# Recognising a charged helical surface on a Ner protein

The target, a Ner winged helix-turn-helix DNA-binding domain-containing protein from Neisseriaceae, poses a problem of mixed chemistry. Flexible charged side chains lie beside small nonpolar patches and exposed backbone, and a binder must compensate for the water it displaces from each polar group. All structures and binding outcomes described here are computed, not measured.

Target sequence: MHPEMIKAALRMAGYTLADVAREHQVGESSVRLALRRPSVSGERAIACVMKKPLHELWPDRWTTDGKRIRPRWAHLYKE

Starting antibody Fv: VH: QVQLVQSGAEVKKPGASVKVSCKASGYTFTSYVMHWVRQAPGQGLEWMGYIYPKDGITKYNEKFRGKATMTSDTSASTAYMELSSLRSDDTAVYYCARLEPGRTGLAYWGQGTTVTVSS VL: DIVMTQSPSTLSASVGDRVTITCKASQDVFYFLAWYQQKPGKAPKLLISDANSLQSGVPSRFSGSGSGTEFTLTISSLQPDDFATYFCQQFVGGRLTFGQGTKLEIK

Folding the sequences together gives this model.
């Protein structure tokens, strides 16, 4: 899903990125990062708030059965 | 070491109010939400809501809106939950608890505060 | 609200048995599910987060599985210390709901 569509859906649900971070006790930067780059903790928090499977939001980061896909730039992002 | 220490047991009459405290230590109090969960005698667990001490933002389970009021005192690292207009079915153990960051579960729990409302 | 339904309500087993407790969600909770153990007079103890992630200090005989709407907690070889009530809990959409509990009685 395009980052702007995710932000719009969160806003329509009444959530800011800060609200998502607070509720899931993850860094706000991790939530913001998930919109552009791989961030497991940020992705989980957004998917939980949006009530959507991870693969629907990020089909190139997650399989349909919920497994993590290593992106080709994974060496730049350590968990 | 994260520790949540709650105030002692309370016995109240119907119509009264009670304020339960939860003193936190071993972490930065303002950086984490504090959840409140109740358990009526012989019953399961019910989530009541949370407070974020940094800015006082609260979220309530709708069932407890108007019944429970969650506040905090950052200088004392203490969260509070006040119950108003007590009824006999408010008799329960009330817990404060904190999430494991980035996880689903409440990893840290207070010892519980028994509130008994006797008619 | 998302309703969490546990089965069985009560389970009797002997030391050494393999025990399985089931939790069903009324809506998709993906893998955002936790399991707790609670002994009488004590606060709940978190056993498993995110469906299958074992908490530090929890014995390896405990395991969790499942995703979506159906989850299981398994105790591979029941010990006397495992006599307790077990709860599942979901955290989707910013609200927590708990199962009604499963009381595990050791014969």
């Amino acid at each position: 899903m395009h980052p702007e569509m995710i932000k719009a859906a969160l806003r329509m649900a009444g959530y800011t990125l800060a609200d998502v971070a607070r509720e899931h006790q993850v860094g706000e930067s991790s939530v913001r990062l998930a919109l552009r780059r791989p961030s497991v903790s940020g992705e989980r928090a957004i998917a939980c708030v949006m009530k959507k499977p991870l693969h629907e939001l990020w089909p190139d980061r997650w399989t349909t059965d919920g497994k993590r896909i290593r992106p080709r730039w994974a060496h730049l992002y350590k968990e | 070491q994260v520790q949540l220490v709650q105030s002692g047991a309370e016995v109240k009459k119907p119509g009264a109010s009670v304020k339960v405290s939860c003193k936190a230590s071993g972490y930065t109090f303002t950086s984490y939400v504090m959840h409140w969960v109740r358990q009526a005698p012989g019953q399961g667990l019910e989530w009541m809501g949370y407070i974020y001490p940094k800015d006082g933002i609260t979220k309530y389970n709708e069932k407890f809106r108007g019944k429970a009021t969650m506040t905090s005192d950052t200088s004392a690292s203490t969260a509070y939950m006040e119950l108003s207009s007590l009824r006999s079915d408010d008799t329960a153990v009330y817990y404060c608890a904190r999430l494991e960051p980035g996880r689903t579960g409440l990893a840290y729990w207070g010892q519980g505060t028994t509130v008994t409302v006797s008619s | 609200d998302i309703v969490m339904t546990q089965s069985p309500s009560t389970l009797s087993a002997s030391v050494g048995d393999r025990v399985t407790i089931t939790c069903k969600a009324s809506q998709d909770v993906f893998y955002f599910l936790a399991w707790y153990q609670q002994k009488p007079g004590k606060a709940p103890k978190l056993l498993i987060s995110d469906a299958n992630s074992l908490q530090s200090g929890v014995p390896s005989r405990f395991s969790g599985s499942g995703s979506g709407t159906e989850f299981t907690l398994t105790i591979s070889s029941l010990q006397p210390d495992d006599f307790a009530t077990y709860f599942c809990q979901q955290f989707v959409g910013g609200r927590l709901t708990f199962g009604q509990g499963t009381k595990l009685e050791i014969k």

Numbering is sequential along each chain. Antibody residues carry the prefix VH or VL, and unprefixed residues belong to the target. Initially, VH mainly meets the stretch from Arg22 to Gln25, where a helix gives way to a loop, while VL covers Arg44, Cys48 and Lys51 to Leu54.

## Step 1: VH Tyr52Arg and VL Tyr31Glu

Combining VH Tyr52Arg with VL Tyr31Glu gives a far poorer predicted binder. Originally, VH Tyr52 in CDR-H2 rests against Arg22, and VL Tyr31 in CDR-L1 against Arg44 and Leu54. The variant cannot be placed reliably, so repulsion between arginines is only a conjecture. The starting design remains the current lead.

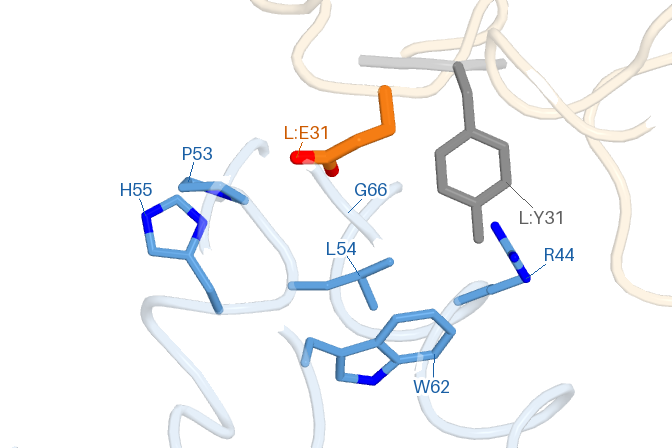
VL Tyr31Glu near Arg44 and Leu54, with the old side chain gray, the new one orange and target residues blue. The close-ups each come from a single predicted structure, whose polar contacts are dashed; the text follows the consensus of the predictions, so the two can differ.

## Step 2: VH Tyr32Ile

VH Tyr32Ile, in CDR-H1, underperforms in silico. Either side chain touches Gln25, but the backbone of VH Gly102 loses its hydrogen bond to Arg44, while VL Phe32 gains contact with Ala47. A branched side chain may seat the loops less well than a flat ring.

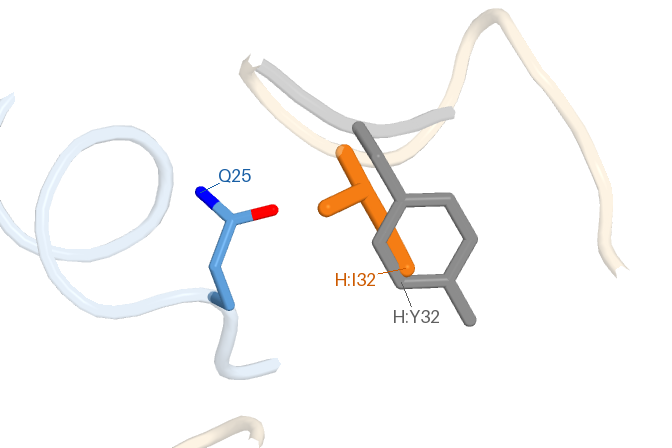
VH Tyr32Ile beside Gln25.

## Step 3: VH Tyr52Asp

VH Tyr52Asp is expected to enhance affinity and enters the current lead. The aspartate keeps the contact with Arg22 and adds a salt bridge. VH Asp55 now also pairs with Arg22, while VH Tyr50 exchanges its hydrogen bond to that residue for packing. Removing the bulky ring may let the arginine settle into acidic surroundings.

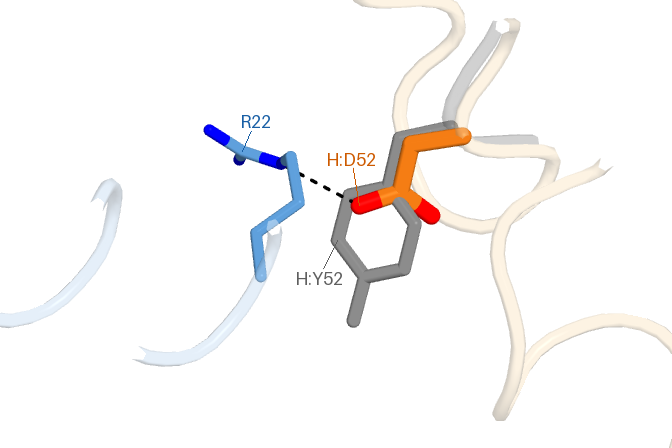
VH Tyr52Asp beside Arg22.

## Step 4: VH Ile57Ser and VL Tyr31Gly

With VH Ile57Ser and VL Tyr31Gly, the modelled interaction gets weaker. Serine scarcely reaches Arg22, against which isoleucine lies. Glycine gives up the tyrosine's hold on the target, which in the current lead includes hydrogen bonds to the backbone of Asp65 and Gly66. The bond from VH Gly102 to Arg44 also disappears. Either truncation could be responsible.

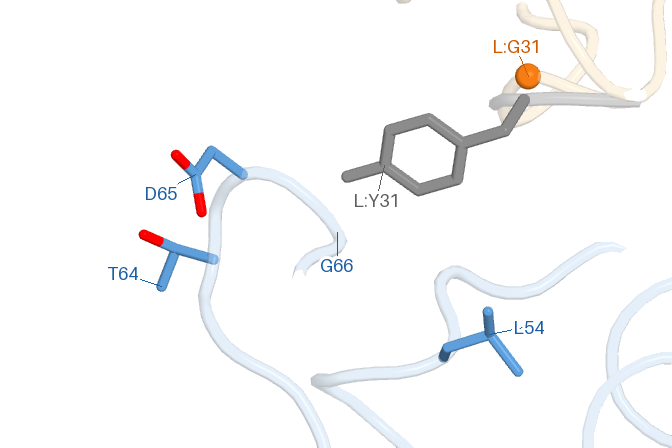
VL Tyr31Gly near Asp65 and Gly66.

## Step 5: VL Phe30Tyr and VL Tyr31Phe

The pair VL Phe30Tyr and VL Tyr31Phe is predicted to be harmful. In effect, a hydroxyl moves between neighbouring rings. VL Tyr30 still covers Lys51 to Pro53 and gains a hydrogen bond to the Lys51 backbone. That apparently fails to repay the lost bonds to Asp65 and Gly66, and from VH Gly102 to Arg44.

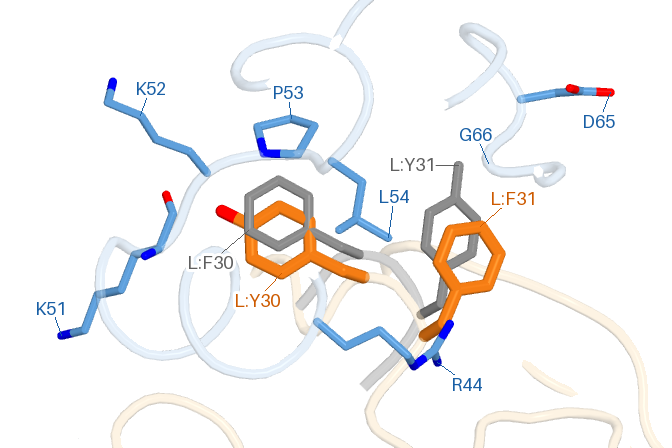
VL Phe30Tyr and VL Tyr31Phe with Lys51, Pro53, Asp65 and Gly66.

## Step 6: VL Phe32Trp

VL Phe32Trp, in CDR-L1, is expected to reduce affinity. The indole retains contact with Arg44, Ala47 and Cys48 and extends to Leu54, while VH Gly102 again loses its bond to Arg44. The larger ring may disturb its surroundings more than its added reach is worth.

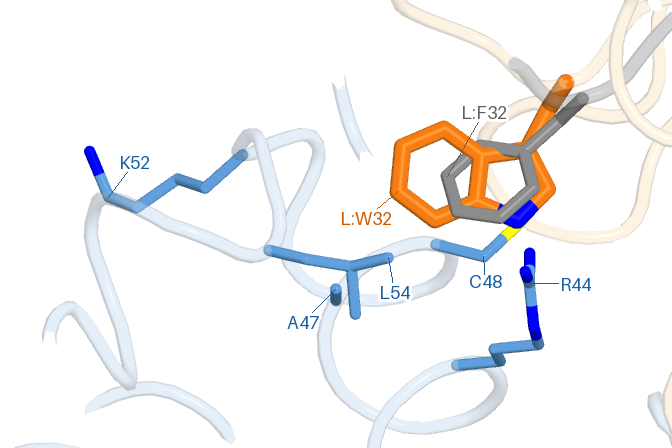
VL Phe32Trp among Arg44, Ala47, Cys48 and Leu54.

## Step 7: VH Tyr50Lys

VH Tyr50Lys, in CDR-H2, underperforms severely in silico. The tyrosine lies against Arg22 and Glu23, whereas the variant yields no dependable binding geometry. Although lysine could in principle pair with Glu23, it probably cannot replace the ring's rigid surface.

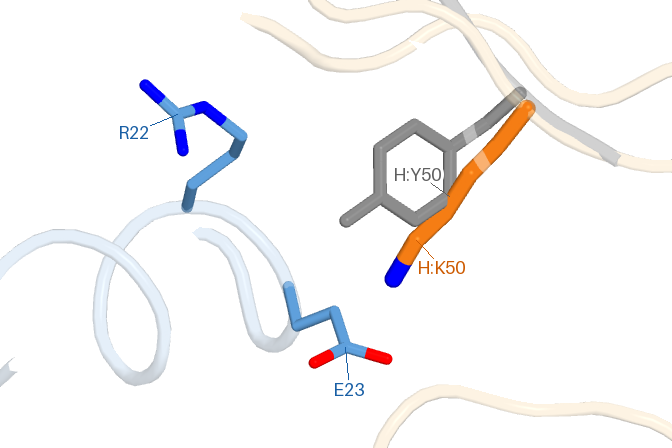
VH Tyr50Lys near Arg22 and Glu23, with the variant superimposed on the earlier design's pose.

## Step 8: VL Phe32Trp and VL Ala51Asp

Together, VL Phe32Trp and VL Ala51Asp make a better predicted binder, and both are carried forward. In CDR-L2, an alanine with no lasting target contact becomes an aspartate that forms a salt bridge with Arg44. The tryptophan covers the same residues as phenylalanine, and VL Tyr31 now touches Leu54 and bonds to its backbone.

Since the tryptophan alone underperforms, the aspartate appears to make the difference. The bond from VH Gly102 to Arg44 is lost here too, so it is not indispensable.

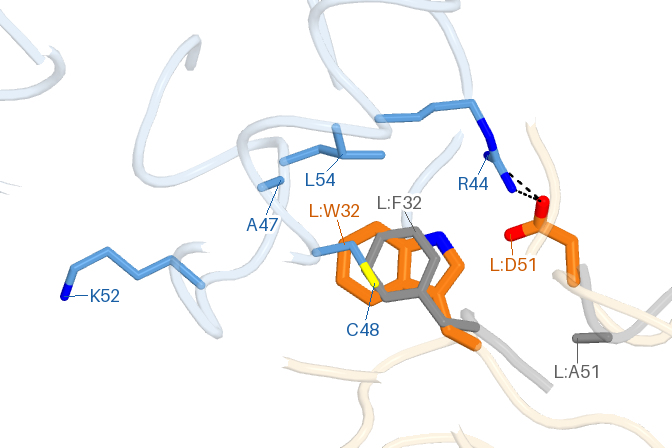
VL Phe32Trp and VL Ala51Asp with Arg44, Ala47 and Cys48.

## Step 9: VH Tyr50Asp and VL Trp32Tyr

VH Tyr50Asp with VL Trp32Tyr is predicted to be very harmful. In the current lead, VH Tyr50 hydrogen-bonds to Glu23 and VL Trp32 covers the helix bearing Arg44. No trustworthy complex emerges for the variant. A carboxylate beside Glu23 is plausibly repulsive, but the two effects cannot be separated.

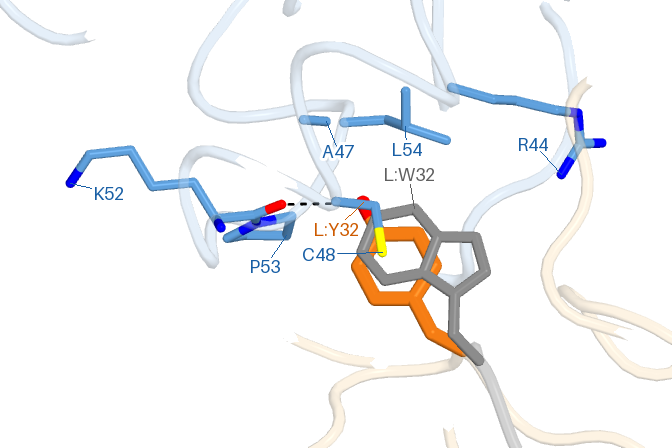
VL Trp32Tyr near Arg44, Ala47 and Cys48.

## Step 10: VH Tyr50Phe and VH Gly102Pro

After VH Tyr50Phe and VH Gly102Pro, the modelled interaction is much weaker. Phenylalanine touches Arg22 and Glu23 but lacks the hydroxyl that bonds to the latter. In CDR-H3, proline forfeits glycine's backbone hydrogen bonds with His24 and Gln25. Its constrained ring and missing amide hydrogen make it a likely culprit, though both substitutions may contribute.

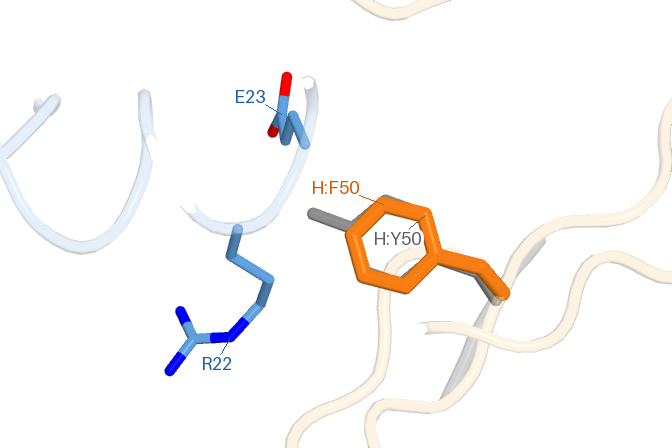
VH Tyr50Phe beside Arg22 and Glu23.

## Step 11: VL Gly93Met

VL Gly93Met, in CDR-L3, yields a poorer predicted binder. Methionine reaches Tyr15, with packing and a backbone hydrogen bond. However, glycine's main-chain bond with Cys48 is gone, as is the contact between VL Val92 and Cys48. Close approach to this helix seems to matter more than the new contacts.

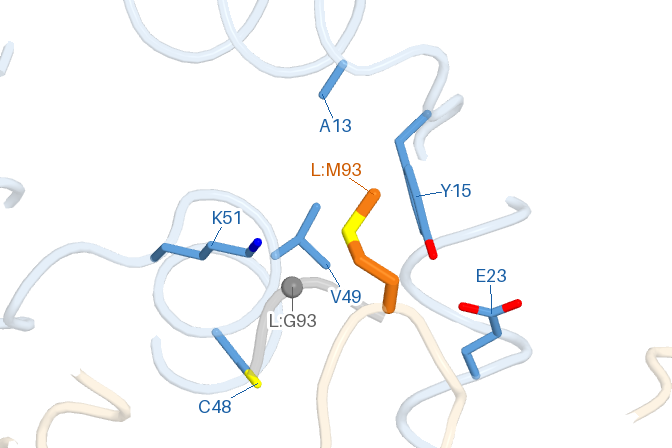
VL Gly93Met near Tyr15 and Cys48.

## Step 12: VH Ile57Phe and VL Gln27Glu

The variant with VH Ile57Phe and VL Gln27Glu outperforms the current lead in silico and replaces it. Phenylalanine takes over the contact with Arg22, offering an aromatic face of the kind that suits guanidinium groups. In CDR-L1, glutamate forms a salt bridge with Lys51, which glutamine only grazes. Either or both may supply the gain.

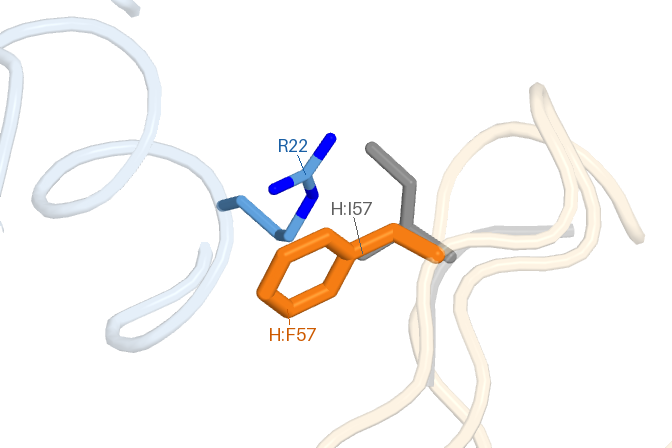
VH Ile57Phe beside Arg22.

## Step 13: VH Asp52Gly

VH Asp52Gly is predicted to be harmless but no improvement, so the aspartate stays. Glycine loses the salt bridge and nearly all contact with Arg22, while the VH Leu99 backbone gains a hydrogen bond to Gln25. That bond may compensate, or VH Asp55 and VH Phe57 may hold Arg22 adequately. The earlier gain here could therefore owe much to removing tyrosine.

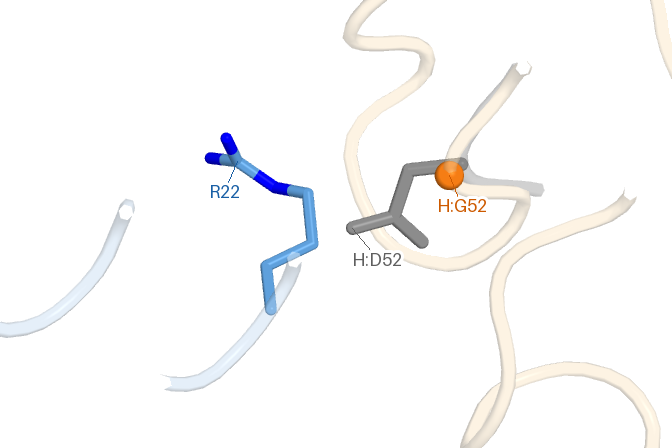
VH Asp52Gly beside Arg22.

## Step 14: VL Trp32Glu

VL Trp32Glu is expected to reduce affinity sharply. The indole spanning Arg44, Ala47 and Cys48 is removed, and the variant's placement is uncertain. Despite the nearby arginine, this patch presumably needs nonpolar cover more than a carboxylate that is costly to desolvate.

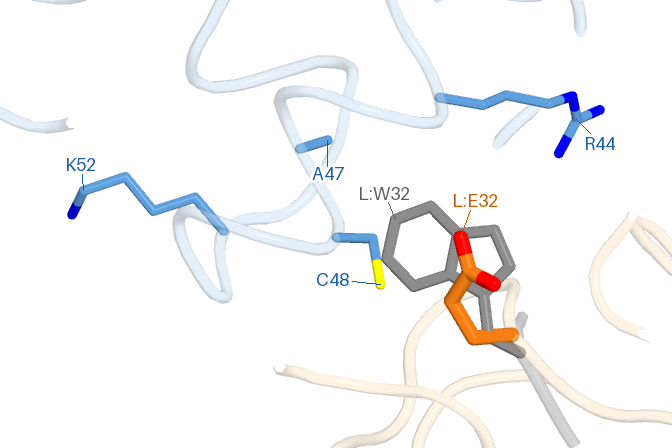
VL Trp32Glu near Arg44, Ala47 and Cys48.

## Step 15: VH Gly102Asn and VL Phe91Lys

VH Gly102Asn plus VL Phe91Lys produces a much poorer predicted binder. Asparagine keeps the backbone bond with His24 and touches Val26, Ser41 and Arg44, but loses the bond with Gln25. Lysine replaces ring contact at Glu23 with a hydrogen bond to its backbone. Elsewhere, VL Glu27 parts from Lys51, VL Trp32 from Arg44 and VL Val92 from Cys48, suggesting that the pair unsettles the fit of VL.

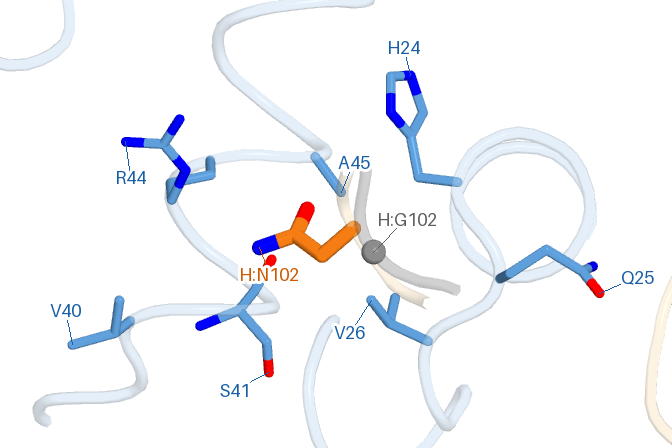
VH Gly102Asn among His24, Gln25, Val26, Ser41 and Arg44.

## Step 16: VL Val92His and VL Gly93Trp

VL Val92His and VL Gly93Trp greatly weaken the modelled interaction. Histidine retains contact with Lys51 and bonds to the Val49 backbone, while tryptophan meets Ala13, Tyr15 and Val49. Both positions lose Cys48, however, and VH Arg103 comes close to the like-charged Arg44. The added bulk probably shifts the binder unfavorably.

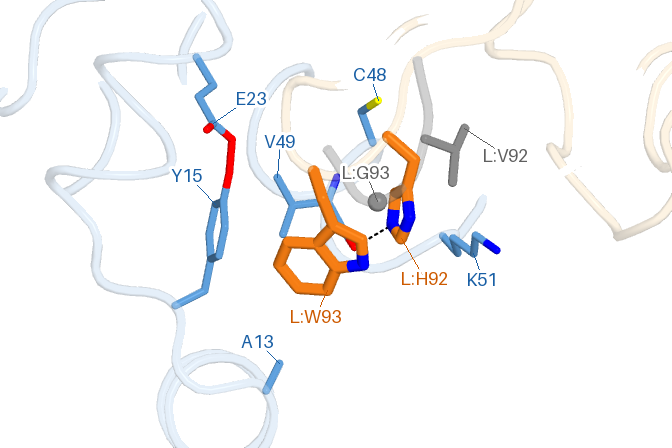
VL Val92His and VL Gly93Trp near Tyr15, Cys48 and Val49, with the previous binder superimposed on the new pose.

## The resulting design

The best design is that of step 12, a far better predicted binder than the start, with a confidently modelled interface. It carries VH Tyr52Asp, VH Ile57Phe, VL Gln27Glu, VL Phe32Trp and VL Ala51Asp.

Final sequence: VH: QVQLVQSGAEVKKPGASVKVSCKASGYTFTSYVMHWVRQAPGQGLEWMGYIDPKDGFTKYNEKFRGKATMTSDTSASTAYMELSSLRSDDTAVYYCARLEPGRTGLAYWGQGTTVTVSS VL: DIVMTQSPSTLSASVGDRVTITCKASEDVFYWLAWYQQKPGKAPKLLISDDNSLQSGVPSRFSGSGSGTEFTLTISSLQPDDFATYFCQQFVGGRLTFGQGTKLEIK

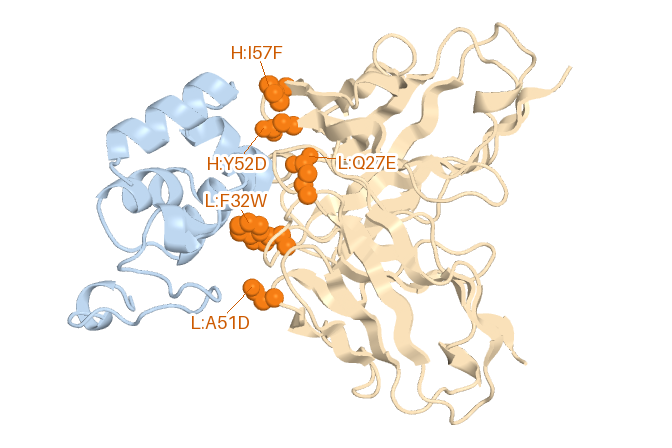
The final complex, with the target pale blue, the binder pale orange and side chains that differ from the start as orange spheres.

## What the target asks of a binder

The predictions favor carboxylates near the target's basic residues, with aromatic surfaces alongside. Arg22 meets VH Asp52, VH Asp55 and VH Phe57, although glycine serves about equally at VH position 52. Arg44 meets VL Asp51 and VL Trp32, and Lys51 meets VL Glu27 and VL Phe30.

They also favor keeping VH Tyr32, VH Tyr50 and VL Tyr31 for packing and, in the latter two, hydrogen bonding. VH Gly102 and VL Gly93 allow main-chain pairing with His24, Gln25 and Cys48. The changes to avoid are enlarging these glycines and replacing the rings at VH position 50 or VL position 32 with charges, even when an opposite charge lies nearby.